A partner for this site on a STAS domain-containing protein from Pseudomonas has to recognize two kinds of chemistry at once. Nonpolar side chains on a loop, helices and a short stretch of strand lie among charged groups and exposed backbone. Covering the nonpolar surface is generally favorable, but any polar group buried along with it needs a replacement for the water it loses.

Target sequence: MAALYLVGVQVTLPPSILTEEFPVKLSAFNELTREIRGAGIEIKHLVFLDNKIFIDQSSVELFTRRFGHELRRMRSSSRGRFTCHTATVRGVDVAWYSLVKEQDHE

The starting design is a minibinder of 72 residues: SREARERRTVREVLAVVAMVEIQEVLDYAAWMLKKTPSRRTVRAIVRRLRRAEPRLSPRAARNLRELVARLQ

Structure prediction before any mutation:
């Protein structure tokens, strides 16, 4: 993580390990990860420093069924041929990609 | 005091190594500790961490050793 700051790009920094916030945040991330796995949801990537748990698109229905009551801030953004969906659960971002269907015909 | 701050830092680091499940966290912890302006302070912290190692779980001890290696 030596290059956290690139020209023209800013990355949100996690809290310092020297604060009481860091272990609370790490514990919350670990607990949610365990619950997601325990529910049978397939995790693709864990990126603690970006506060993100990436799940497989095939698990989204199960994720929504099990965690829908506590989802916050559902949002999406386009990334080339994919849309990145993000929802916040207990202060942790859970994200997945879906393929954008081609829509050039009219 | 400096010594009190060093002991507090050690307690925080030990709490972190007990919870690490991905290497990214160890890289970040090392990066943060390397920003400490005094090499004397870093060495004092490392010494205290090493003294705590025998009392840690096997997982926490491995994480601590990997953290210390990153600081060397």

All structures and binding effects described here are computed, and none is measured. Each variant makes one change to the reference, the best design up to that point, and is compared with it.

The first change is E21N, in the loop between binder helices 1 and 2, where the glutamate rests against target N30 and forms a salt bridge with target R34. The variant is predicted to bind much more weakly, and it cannot be placed reliably on the target. Asparagine is shorter and neutral, so loss of the ion pair is a likely cause.

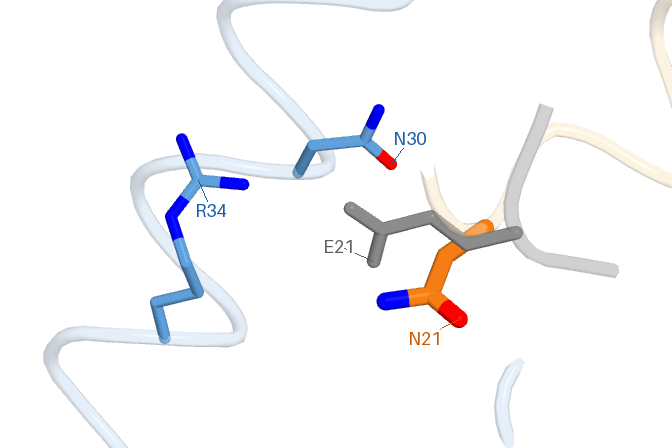
E21N near target N30 and R34, with the variant laid onto the reference pose, the old side chain in gray, the new one in orange and target residues in blue. Each close-up shows one of several predicted models, with close polar atoms joined by dashes; the text goes by what most predictions agree on, which may be fewer bonds.

M19E replaces a helix 1 methionine that touches target P23, L26 and S27 while its backbone hydrogen-bonds to target N30. Predicted affinity is lower. No dependable binding arrangement emerges, though a charge may be costly to accommodate on this partly nonpolar patch.

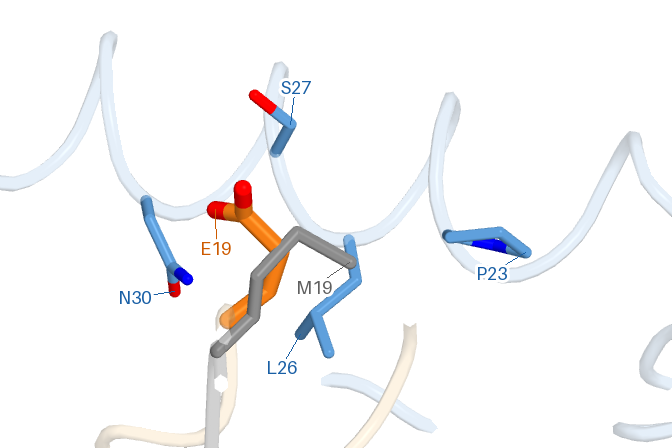
M19E with target P23, L26, S27 and N30.

In helix 2, E24V alters a glutamate that lies against target V47 and L49 and hydrogen-bonds to the backbone of target F48 and L49. The change is expected to reduce affinity greatly, and the binder's position becomes uncertain. Valine's side chain cannot accept hydrogen bonds, which probably leaves that backbone without a partner.

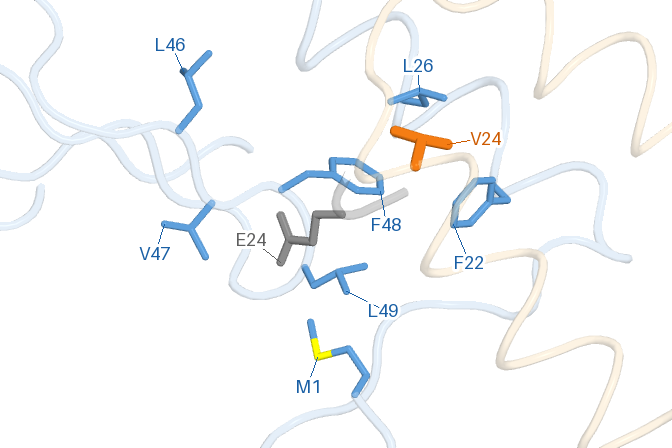
E24V laid onto the reference pose, with target residues including V47, F48 and L49.

M19H puts an imidazole ring in place of the methionine covering target P23, L26 and S27. It is predicted to be tolerated, with no clear gain, and is not kept. Histidine retains target L26, S27 and the backbone bond to N30. It gives up target P23, but binder A15 picks that up and binder I22 reaches target F29, which may compensate.

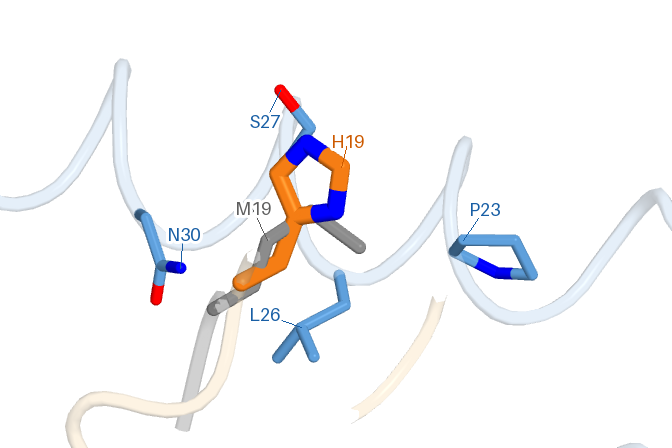
M19H beside target P23, L26, S27 and N30.

E21A trims the loop glutamate that meets target N30 and R34 to a methyl group. This is predicted to impair binding, and the modelled complex is unreliable. The missing salt bridge is again a plausible cause, although it does not explain why alanine costs less than asparagine.

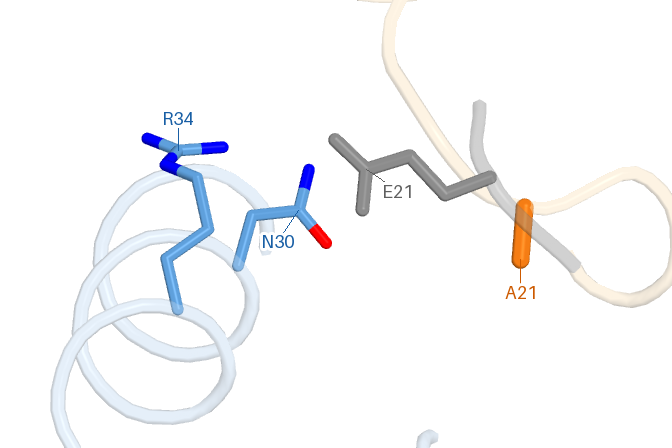
E21A superimposed on the reference pose, with target N30 and R34.

Y28L exchanges a helix 2 tyrosine that sits among target P14, I17, F22 and L49 and hydrogen-bonds to the backbone of target P14 and P15. Predicted affinity is far lower, with no well-defined placement. Leucine is nonpolar but lacks both the broad ring and the hydroxyl, and either loss could matter.

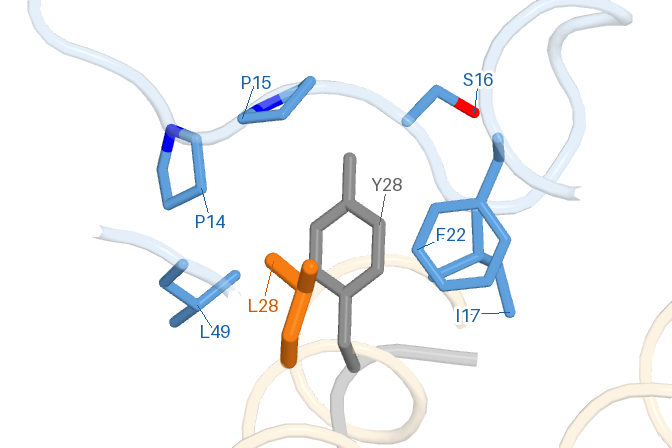
Y28L among target P14, P15, I17, F22 and L49.

I22Q changes a residue of the binder's loop that touches target L46. The variant is predicted to bind more tightly and becomes the reference. Glutamine trades that contact for a hydrogen bond to target N30, while binder E24 gains packing against target F48. The amide seems to suit a loop that already runs past polar target groups.

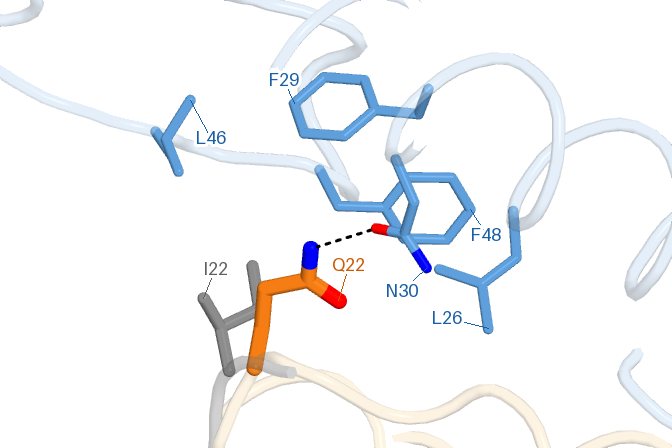
I22Q with target L26, F29, N30, L46 and F48.

With Q22 in place, E24A shortens the glutamate that spans target V47, F48 and L49 and bonds to the backbone of the latter two. The change is predicted to be severely damaging. Alanine only grazes target L49, binder Q22 moves from target N30 to L46 and the F48 backbone, and binder V25 loses target L26. The shifted glutamine appears to be a poor substitute for the carboxylate.

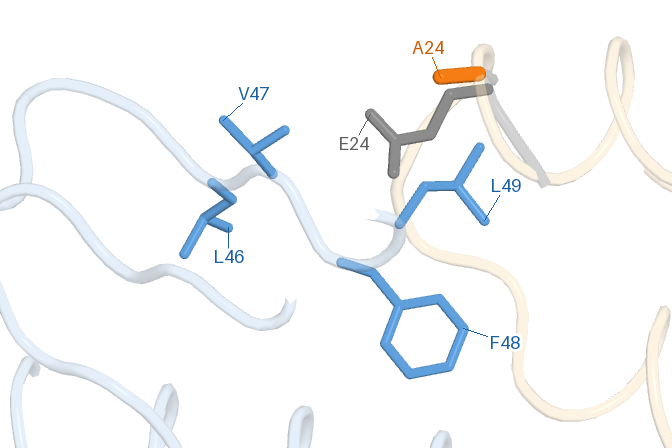
E24A facing target L46, V47, F48 and L49.

E21K reverses the charge of the loop residue next to target N30 and R34. Binding is predicted to be much weaker, and no trustworthy arrangement is found. Lysine would be expected to repel the arginine that glutamate attracts.

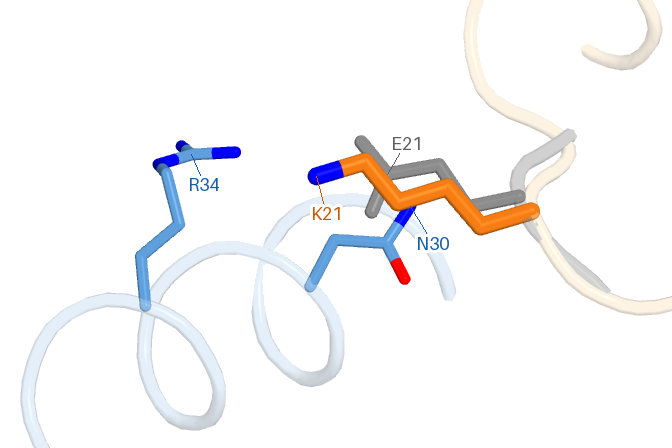
E21K beside target N30 and R34.

A15L enlarges a helix 1 alanine that touches target P23. Predicted affinity is essentially unchanged, so alanine stays. Leucine meets only the same proline. Binder Q22 leaves target N30 for target R37 and L46, while binder E24 gains target L46 but loses V47 and the F48 backbone bond. These gains and losses may cancel.

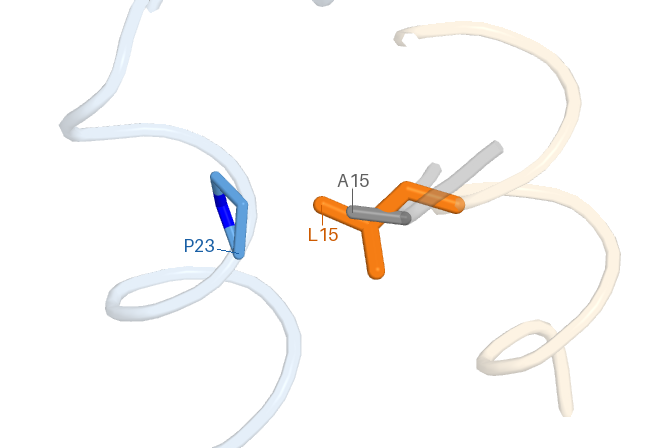
A15L next to target P23.

E12L replaces a helix 1 glutamate that rests on target L18, close to the like charge of target E20. The change is expected to enhance affinity and is carried forward. Leucine lies along target L18, T19 and E20, and binder R8 gains a hydrogen bond to the target L18 backbone. Relief of repulsion and wider packing probably both contribute.

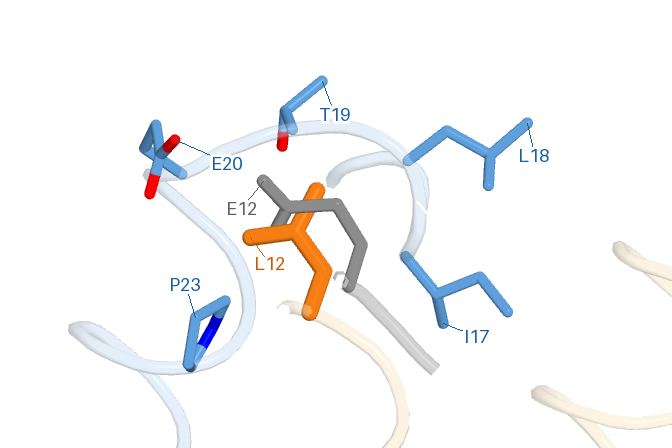
E12L with target I17, L18, T19, E20 and P23.

On the E12L+I22Q reference, L33K alters a helix 2 leucine in contact with target I17. It is predicted to impair binding greatly. Lysine finds no lasting partner, and the binder sits differently on the target. The leucine probably helps fix the orientation by covering the isoleucine, a role that suits a charged residue poorly.

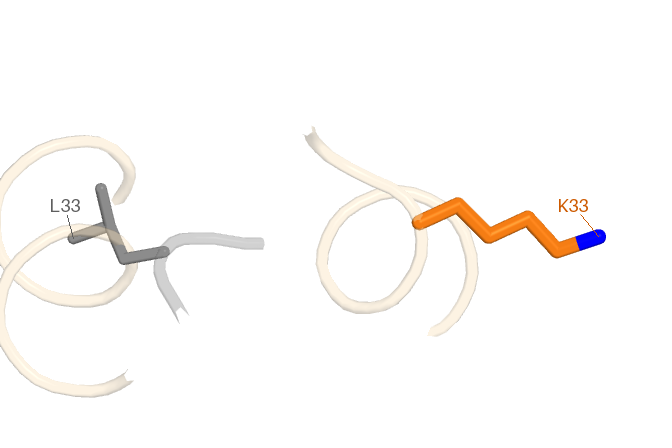
L33K, with the reference binder laid onto the new pose and no target residue near enough to draw.

M19E is now made on this reference, where methionine still touches target P23, L26 and S27. The variant is predicted to bind more tightly and becomes the reference. Glutamate keeps the packing on target L26 and S27 and the backbone bond to N30, and adds a hydrogen bond to S27, while binder V16 takes up target P23. The same change lowers predicted affinity in the starting design, so context matters. Perhaps E12L+I22Q seats the binder well enough for the new bond to repay the cost of the charge.

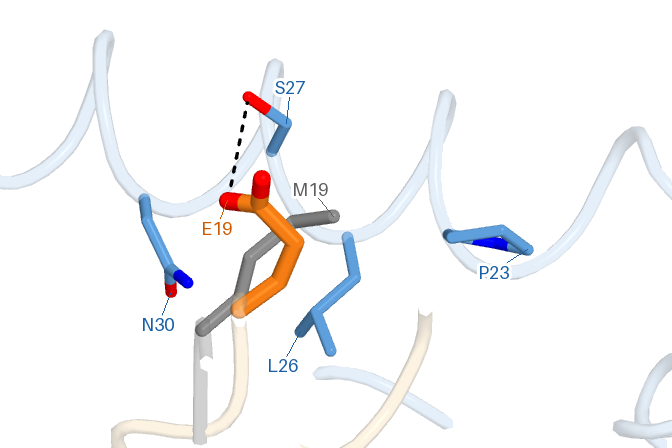
M19E in the E12L+I22Q background, with target P23, L26, S27 and N30.

P37F changes a binder loop proline that has no consistent contact with the target. Predicted affinity stays about level, and proline is retained. Phenylalanine and binder T36 both reach target L18, but the contacts do not explain why this brings no benefit.

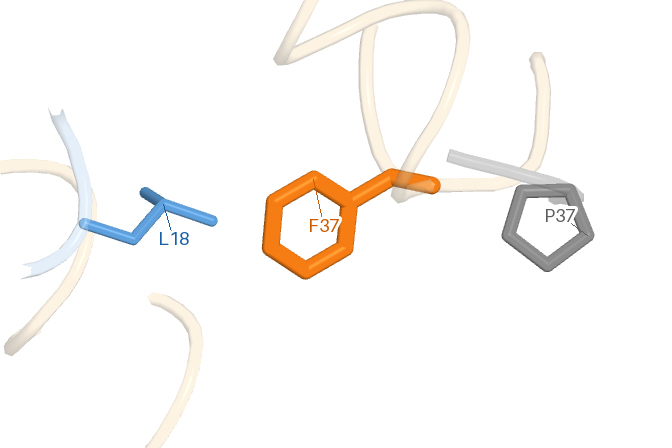
P37F and target L18, with the reference binder laid onto the new pose.

V16I adds one carbon to a helix 1 valine lying against target F22 and P23. The change is predicted to be tolerated without clear advantage and is not adopted. Isoleucine keeps both contacts and adds target I17, which suggests that valine already fills the space adequately.

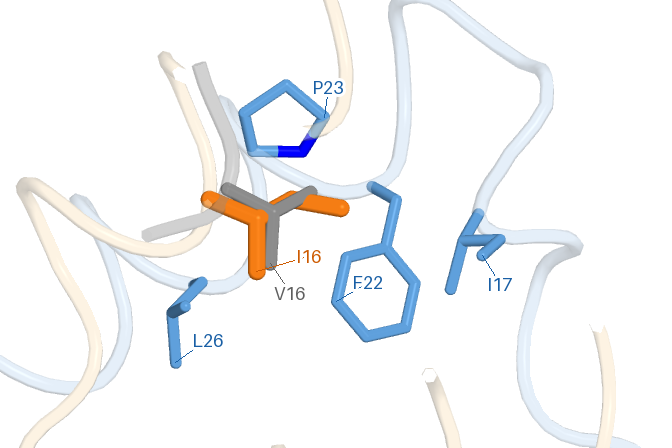
V16I among target I17, F22, P23 and L26.

Y28E substitutes an acid for the tyrosine that bonds to the target P14 and P15 backbone and touches target P14, I17, F22 and L49. It is expected to reduce affinity sharply. Glutamate turns to target V47, F48 and L49, bonding to the backbone that binder E24 uses in the reference. Despite some new packing nearby, binder E19 and Q22 lose their side-chain bonds to target S27 and N30. A carboxylate cannot donate a hydrogen bond to proline carbonyls or replace an aromatic face, which likely explains its departure from the target loop.

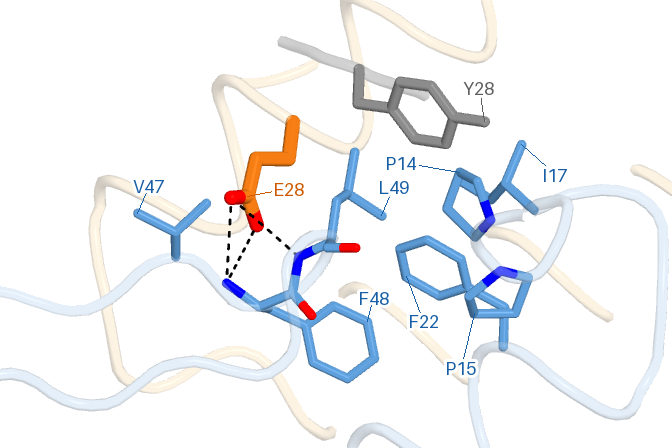
Y28E with target P14, P15, I17, F22, V47, F48 and L49.

L12R places a positive charge where leucine lines target L18, T19 and E20. The variant is predicted to bind about as tightly as the reference, which stands. Arginine forms a salt bridge with target E20 and a hydrogen bond to the target L18 backbone, but binder R11 and R8 lose those same interactions, and binder T9 loses its contact with target L18. The new residue seems merely to take over its neighbors' work.

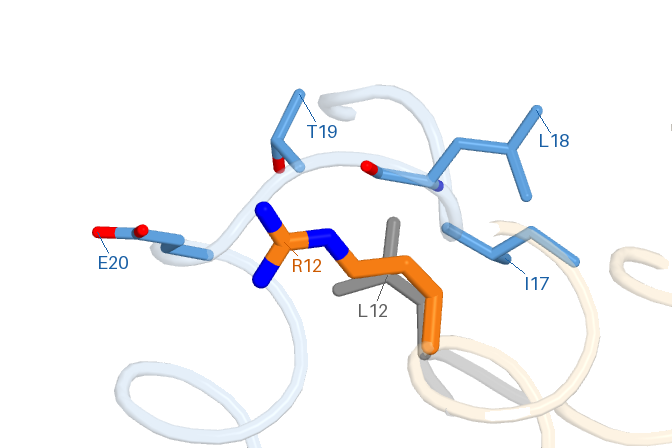
L12R alongside target I17, L18, T19 and E20.

E21N is repeated on the current reference, whose glutamate still meets target N30 and R34. Predicted affinity is again far lower. Asparagine hydrogen-bonds to target N30 but makes no salt bridge. Binder Q22 shifts from target N30 to L46 and the F48 backbone, and binder E19 loses its bond to target S27. A neutral hydrogen bond apparently cannot replace the ion pair and may unsettle the nearby network.

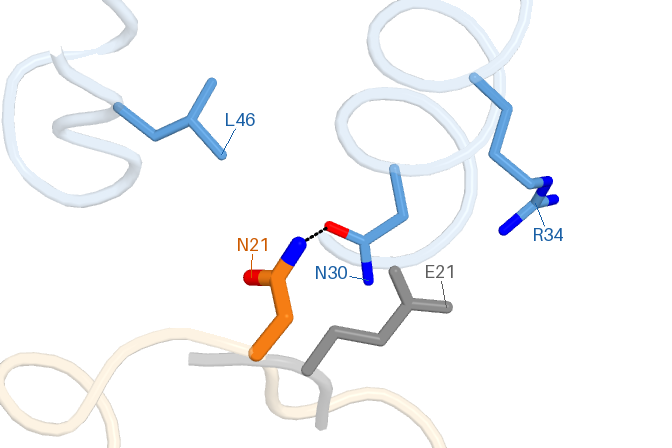
E21N in the E12L+M19E+I22Q background, with target N30 and R34.

Y28L is also made in this background, where tyrosine bridges target P14, P15, I17, F22 and L49. The variant is predicted to bind more weakly, though the penalty is smaller than in the starting design. Leucine holds only target I17 and F22, binder E24 loses packing on target V47 and F48, and binder T9 loses target L18. Nonpolar character alone seems to supply only part of what tyrosine offers.

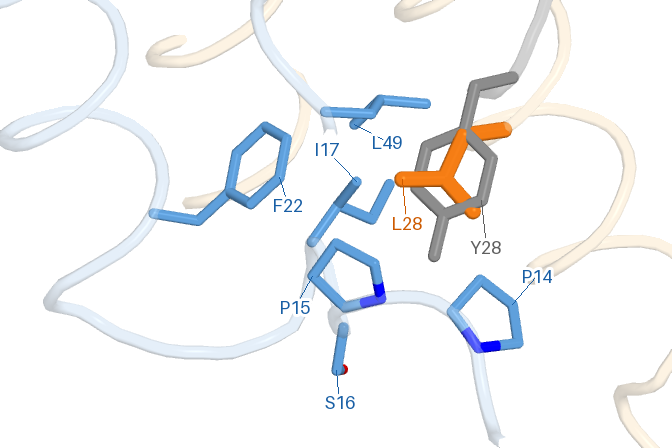
Y28L in the E12L+M19E+I22Q background, with target P14, P15, I17, F22 and L49.

The best design of the series is E12L+M19E+I22Q, which has a confidently modelled interface and is predicted to bind much more tightly than the start: SREARERRTVRLVLAVVAEVEQQEVLDYAAWMLKKTPSRRTVRAIVRRLRRAEPRLSPRAARNLRELVARLQ

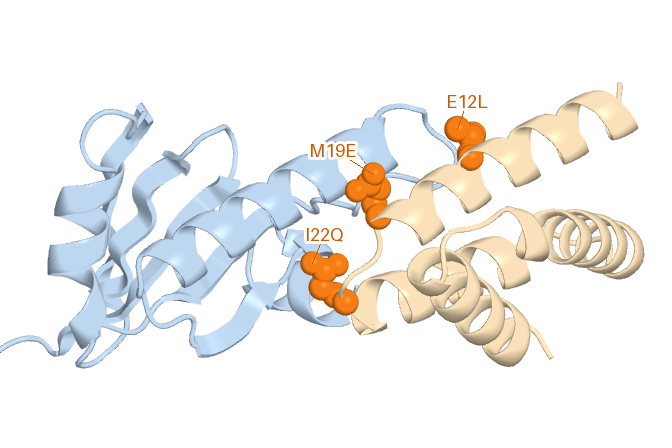
The whole final complex, with the target in pale blue, the binder in pale orange and the side chains that differ from the start as orange spheres.

For this target, the predictions favor a binder anchored at four positions. Binder E21 supplies a negative charge for target R34, and binder E24 supplies acceptors for the target F48 and L49 backbone. Binder Y28 offers a ring and a hydroxyl to the target loop around P14 and P15, and binder L33 gives nonpolar cover to target I17. Binder V25, A29 and M32 extend the modelled nonpolar face, although no variant tests them.

Around these anchors, the predictions favor leucine or arginine over an acid at binder position 12, glutamine at 22 and, once L12 and Q22 are present, glutamate at 19. Extra bulk at 15, 16 or 37 brings no clear predicted gain. The changes to avoid, on the same computed evidence, are neutralizing or reversing the charge at 21, putting a small nonpolar residue at 24, replacing the tyrosine at 28 with an aliphatic or acidic side chain, and placing lysine at 33.